A tryptophan on a β-strand marked the binding site on this target, a nuclear transport factor 2 family protein from Pseudonocardia. A minibinder of 69 residues was edited against it, with each trial built on and compared with the best design so far, called the parent sequence. All structures, and all gains, losses and unchanged outcomes, were computed rather than measured.

Target sequence: MTDIQAFADRYVAIWNEADPATRRAAVDELWAPDATEYTDTREHRGHAALRERVRSSHDELVADKGYRFHRDGPAHGHHGTVAFRAVMRPAAGGDVEWSALIVARLDDEGRIREDHQFALAP

Starting binder: MEISDEFYDDVFELAKEYGFKNLDELRRRMIIYIFFDGMSPSEFERYVERLLRRGDLRALRRIFRRLRR

The two are predicted to dock like this:
């Protein structure tokens, strides 16, 4: 049985992880090898695409712009699906700049088979 | 690769209809959207330019609502 709160924390933590090798390993562990992440206009399928998608978001938003991602409230789940909210705000302090609802369908090993990131109002 | 100044100027008049006060605000929101969605800056520029050329107002409206968030 996958601990859905721990899953949500691991999901959010990967986006904040500054070490490239650690971040890449976390992508490979979190998503199944042929998994797809869906965003507003993009599909990111497979580990190579997911590594680059996570790297780009981290490098540009976290490392360069000083934002940080946080889970917003508890995760919920049933039938192999986990849903939770995440927010982005300046690490130095300030208002939420972006909010998302993440919905992830997991395989029997607790890895993401598919996930969606839905942009929400802050 | 960076989004061109001409692109920002072209888009900003439309963006004002969605409540953007100045180019700095628009640039900041676009950077957030681009990297949250997983596009490159050049991919986003080409995507929006295509929508403008086609007059796809529904898709443009959706994008600007996302940017405003």
């Amino acid at each position: 049985m996958t601990d859905i709160q721990a899953f949500a924390d691991r999901y959010v933590a990967i986006w904040n992880e500054a070490d490239p090798a650690t971040r890449r390993a976390a992508v490979d562990e979190l998503w199944a090898p042929d998994a797809t992440e869906y965003t507003d206009t993009r599909e990111h399928r497979g580990h190579a695409a997911l590594r680059e998608r996570v790297r780009s978001s981290h490098d540009e938003l976290v490392a360069d712009k000083g934002y940080r991602f946080h889970r917003d409230g508890p995760a919920h789940g049933h039938h192999g699906t986990v849903a939770f909210r995440a927010v982005m705000r300046p690490a130095a302090g300030g208002d939420v700049e972006w909010s998302a609802l993440i919905v992830a369908r997991l395989d029997d090993e607790g890895r993401i088979r598919e996930d969606h990131q839905f942009a929400l109002a802050p | 690769m960076e989004i061109s100044d001409e692109f920002y100027d072209d888009v900003f008049e439309l963006a004002k209809e969605y409540g953007f006060k100045n180019l700095d605000e628009l640039r900041r929101r676009m950077i957030i959207y681009i990297f949250f969605d997983g596009m490159s800056p050049s991919e986003f520029e080409r995507y929006v330019e295509r929508l403008l050329r086609r007059g796809d107002l529904r898709a443009l409206r959706r994008i600007f609502r996302r940017l405003r968030r």

## Trial 1: position 36

The edit was F to A at position 36, in the binder's second helix. F36 lay against target W98, A100 and Q117, and its backbone hydrogen-bonded to target R53. The predicted outcome was a more stable complex, and the edit was carried forward. A36 kept the R53 bond and the W98 contact, while binder F35 gained a backbone bond to target S57 and binder Y33 lost its bond to target D40. The smaller side chain may have let the helix settle more comfortably.

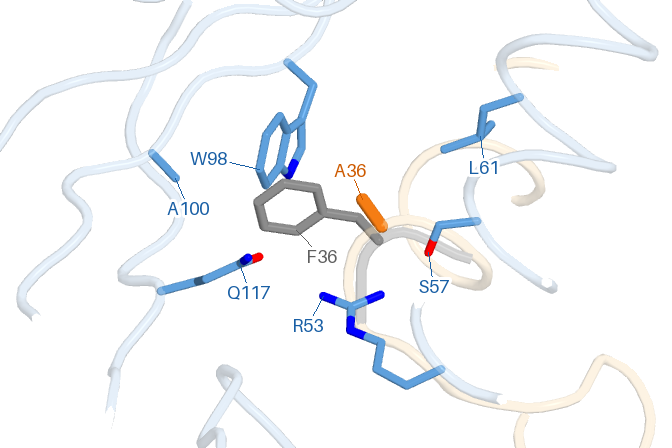
F to A at position 36 near target R53, W98, A100 and Q117, with the old side chain gray, the new one orange and target residues blue. Dashes in these pictures mark polar contacts in a single prediction; only those that persist from model to model count as bonds in the text.

## Trial 2: position 35

The edit was F to V at position 35, whose ring rested on target E60 and L61 while its backbone bonded to target R53 and S57. For this edit, predicted binding was far lower. The variant could not be placed reliably on the target. Valine is smaller and less suited to helices, which this particular parent may have been unable to accommodate.

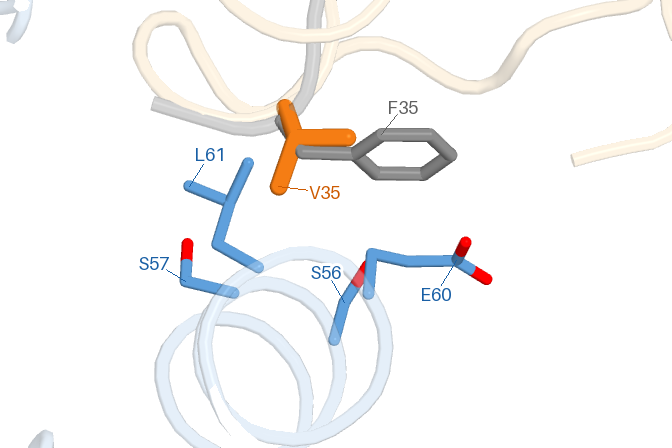
F to V at position 35, with target S56, S57, E60 and L61.

## Trial 3: positions 35, 37 and 69

The edits were F to V at position 35, D to Q at 37 and R to L at 69. F35 covered target E60 and L61, D37 hydrogen-bonded to the target's T39–T41 loop, and the terminal R69 reached target A119–A121. When introduced together, they greatly impaired predicted binding. No dependable pose emerged, and the valine had already sufficed for such a loss.

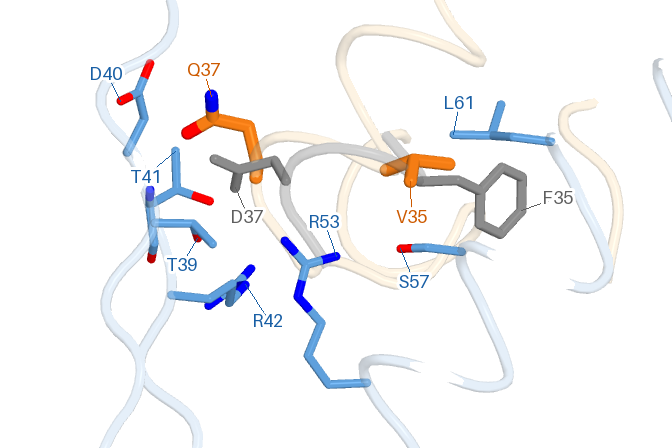
F to V at position 35 and D to Q at 37, overlaid on the parent's pose near target T39–R42, R53, S57 and L61.

## Trial 4: position 66

The edit was R to M at position 66, in the fourth helix, where the arginine only grazed target D40. The modelled complex was about as stable as before, and the parent sequence stayed. M66 leaned on target A119, while binder R69 lost its bond to that residue's backbone. The gain and loss may have cancelled.

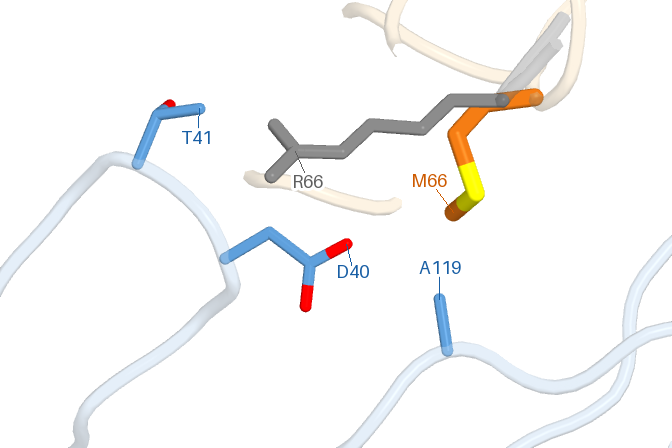
R to M at position 66, with target D40, T41 and A119.

## Trial 5: positions 32, 38 and 66

The edits were I to V at position 32, G to D at 38 and R to Y at 66. I32 nestled against target Y67, M88 and W98, G38 skimmed target R42, H44 and R53, and R66 brushed target D40. For this set, computed binding was much lower, with no reliable pose. Thinner hydrophobic packing or a less flexible loop could have contributed, but the edits were not separated.

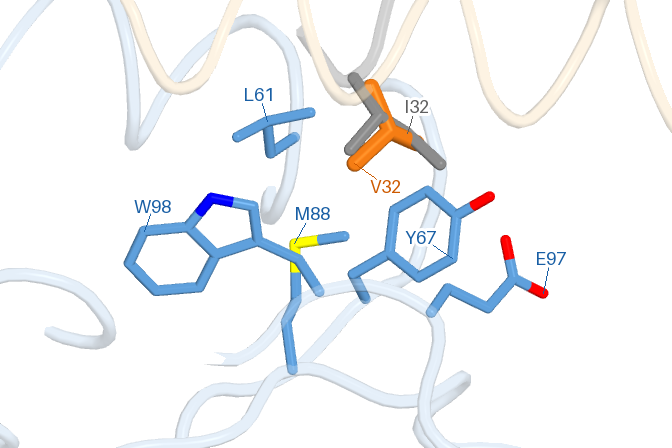
I to V at position 32, with target L61, Y67, M88, E97 and W98.

## Trial 6: positions 28 and 35

The edits were R to K at position 28, which formed a salt bridge with target E97, and F to V at 35, beside target E60 and L61. In this binder, the pair severely impaired predicted binding and left no trustworthy pose. The valine had done as much alone, so little could be learned about the lysine.

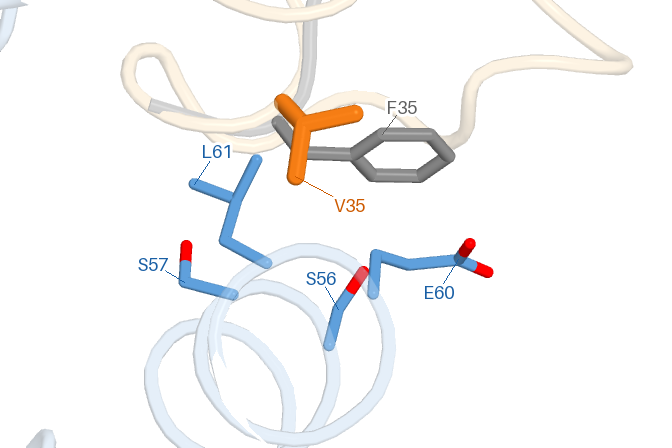
F to V at position 35, beside target S56, S57, E60 and L61.

## Trial 7: position 29

The edit was R to K at position 29, which hydrogen-bonded to the backbone of target E97. The predicted outcome was an essentially unchanged complex, so R29 remained. K29 formed a salt bridge with E97, apparently an even trade of one polar interaction for another.

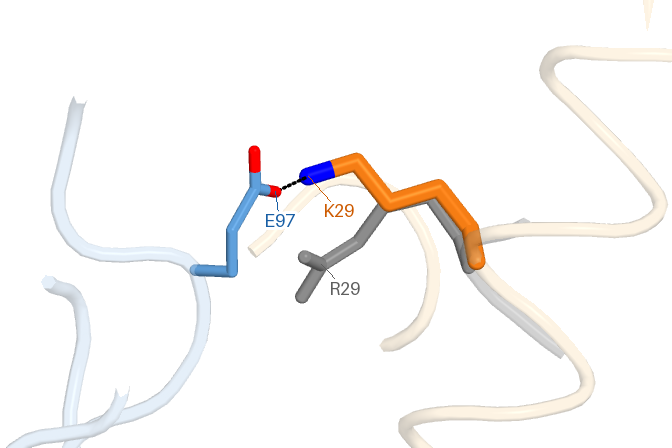
R to K at position 29, with target E97.

## Trial 8: positions 35 and 66

The edits were F to Y at position 35, which lay on target E60 and L61, and R to Q at 66, at the fringe of target D40. For this pair, predicted binding was higher, and both entered the parent sequence. Y35 reproduced the phenylalanine's contacts, and Q66 only brushed target D40 and A119. The contacts did not explain the gain or show which edit caused it.

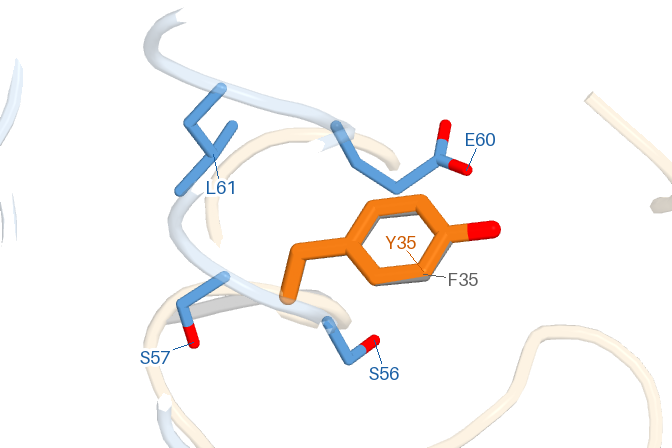
F to Y at position 35, with target S56, S57, E60 and L61.

## Trial 9: positions 38 and 43

The edits were G to E at position 38, a loop residue close to target R42, H44 and R53, and E to F at 43, which formed a salt bridge with target R42. Once introduced, they sharply impaired modelled binding, and no credible pose was found. Phenylalanine cannot form that bridge, and glutamate might have crowded the turn, so either could have been responsible.

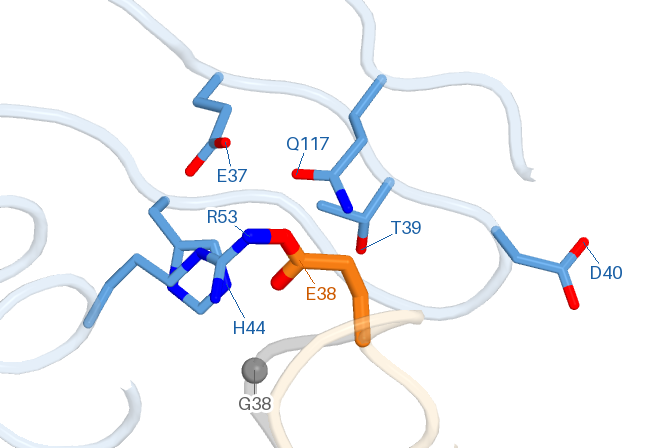
G to E at position 38, with target E37, T39, D40, H44, R53 and Q117.

## Trial 10: positions 29 and 69

The edits were R to K at position 29, then bonded and salt-bridged to target E97, and R to L at 69, then touching target P122. The computed outcome was a stabilized complex, and both edits were kept. K29 hardly reached E97, but L69 settled against target A119, L120 and A121. Binder Y33 also regained its bond to target D40, and binder D37 gained a backbone bond to target H44. Leucine suited that nonpolar stretch and was the likelier contributor, since the lysine had been neutral in an earlier parent, but it was not tested alone.

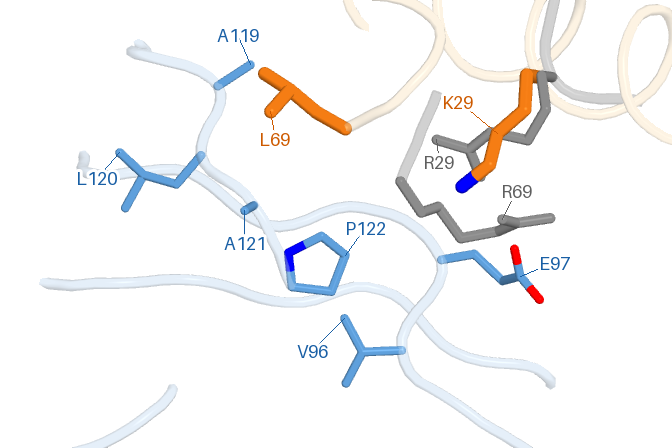
R to L at position 69 and R to K at 29, with target V96, E97 and A119–P122.

## Trial 11: positions 36 and 37

The edits were A to M at position 36, which touched target W98, and D to N at 37, which bonded to target T39–T41 and H44. For this pair, predicted binding was lower. M36 reached further, to target L61 and F69, while N37 kept most of its hydrogen bonds but lost its backbone bond to target T39. Renewed bulk at 36 or a weaker neutral acceptor at 37 may have outweighed the added packing.

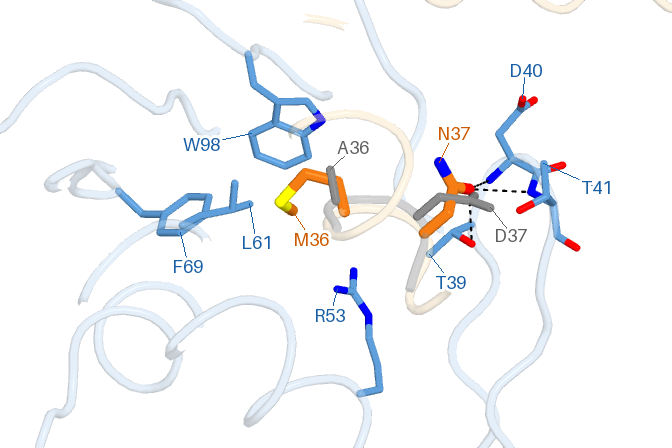
D to N at position 37 and A to M at 36, with target T39–T41, R53, L61, F69 and W98.

## Trial 12: positions 37, 44 and 47

The edits were D to Q at position 37, F to I at 44 and Y to E at 47. D37 gripped the target's T39–T41 loop, while in the third helix F44 had no consistent target contact and Y47 grazed target T41. When introduced, they greatly impaired predicted binding, leaving no reliable pose. Disturbed loop bonding or looser packing within the binder were both plausible causes.

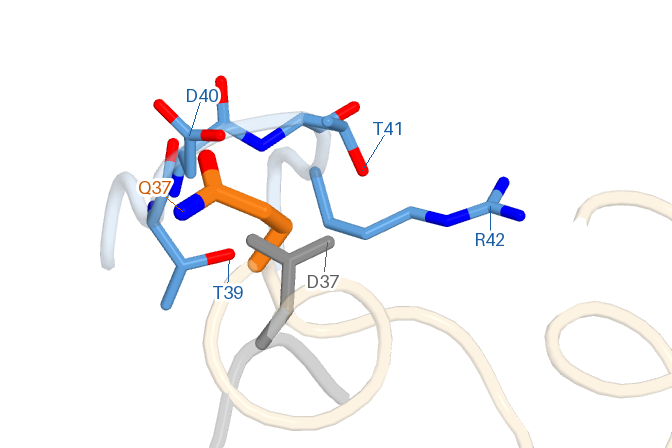
D to Q at position 37, overlaid on the parent's pose beside target T39–R42.

## Trial 13: position 37

The edit was D to Q at position 37 alone. The aspartate bonded to the side chains of target T39 and T41 and the backbone of target D40 and T41, despite sharing D40's charge. The predicted outcome was a strongly destabilized complex. Q37 still bonded to the loop but lost the backbone bond to target H44, and binder Y33 and R62 let go of target D40. A short, charged side chain probably fitted this loop better than a longer, neutral one.

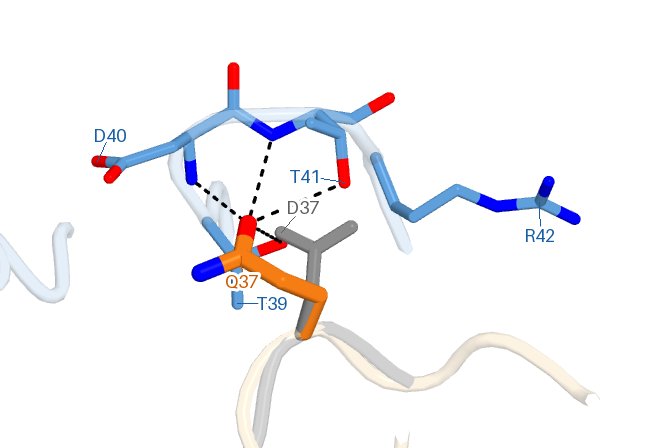
D to Q at position 37, with target T39, D40, T41 and R42.

## Trial 14: positions 3, 35 and 41

The edits were I to F at position 3, Y to V at 35 and P to K at 41. Of these, only Y35 consistently met the target, lying on its E60 and L61. For this set, computed binding was higher, and all three were carried forward. V35 rested on target S57, E60 and L61 and kept the backbone bond to target R53, while F3 and K41 stayed off the interface. The contacts did not explain why valine now fared well. The companion edits or those accumulated earlier may have made the binder more accommodating.

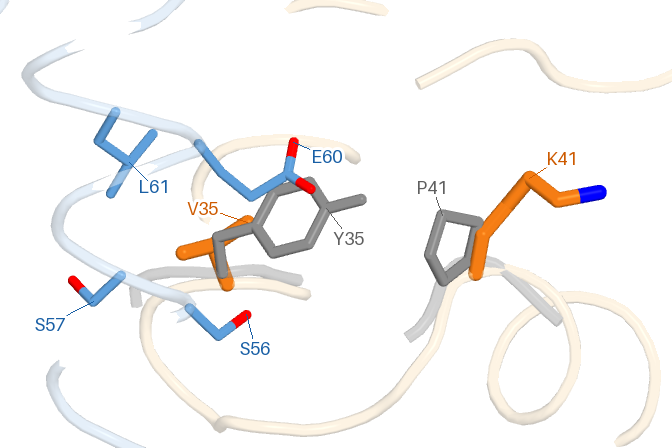
Y to V at position 35 and P to K at 41, with target S56, S57, E60 and L61.

## Trial 15: position 66

The edit was Q to M at position 66, which by now lay against target D40. In this binder, it greatly impaired predicted binding. M66 made no lasting target contact, and binder Y33 and D37 no longer rested on D40. Methionine may have cost more than in trial 4 because it displaced a real polar contact and found no compensation at target A119.

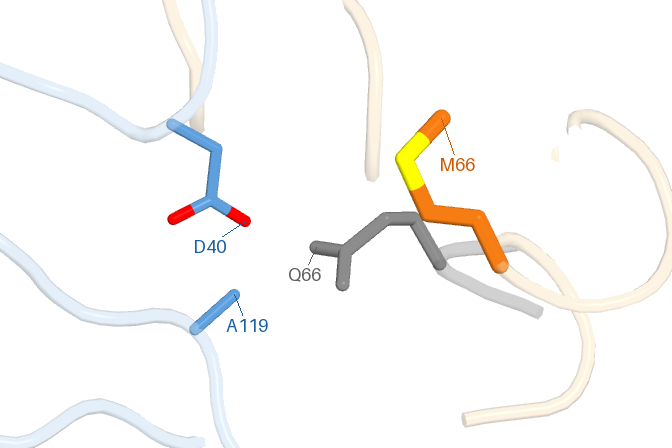
Q to M at position 66, with target D40 and A119.

## Trial 16: positions 28 and 37

The edits were R to K at position 28, salt-bridged to target E97, and D to Q at 37, bonded to the target's T39–T41 loop. The modelled outcome was a far less stable complex. K28 preserved the bridge, but binder Y33 and R62 again lost target D40. The resemblance to trial 13 pointed to the glutamine.

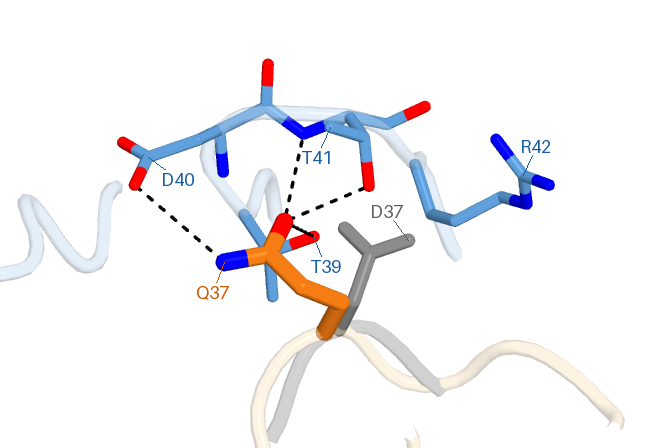
D to Q at position 37, beside target T39–R42.

## The resulting design

The best design came from trial 14. It had a confidently modelled interface and was predicted to bind far better than the start.

Final binder: MEFSDEFYDDVFELAKEYGFKNLDELRRKMIIYIVADGMSKSEFERYVERLLRRGDLRALRRIFRQLRL

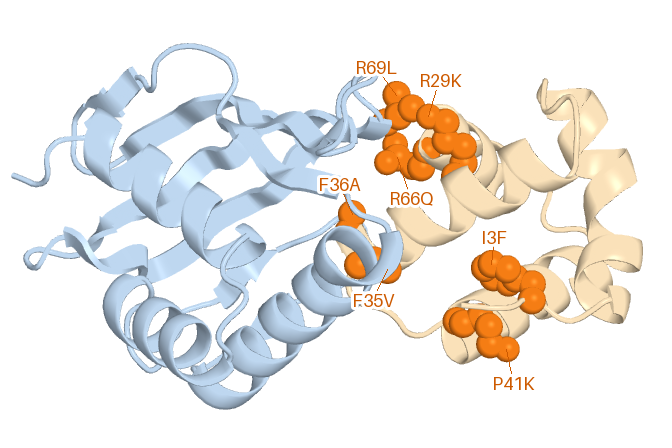
The whole final complex, with the target pale blue, the binder pale orange and side chains that differ from the start as orange spheres.

## What the target wants

The predictions favored a second helix with hydrophobic I32 against target M88 and W98 and a small alanine at 36. Position 35 presented a nonpolar face to target E60 and L61, with an aromatic ring accommodated in the earlier designs and valine only in the last combination. Aspartate at 37 was the clearest preference, holding the target's T39–T41 loop while binder Y33, R62 and Q66 gathered around target D40. Salt bridges from binder R28 to target E97 and binder E43 to target R42 flanked the site, and a terminal leucine suited target A119–A121.

The predictions argued against glutamine at 37, bulk at 36 and methionine at 66 once that position engaged target D40. Acidic replacements for binder G38 also fared badly, though only alongside other edits.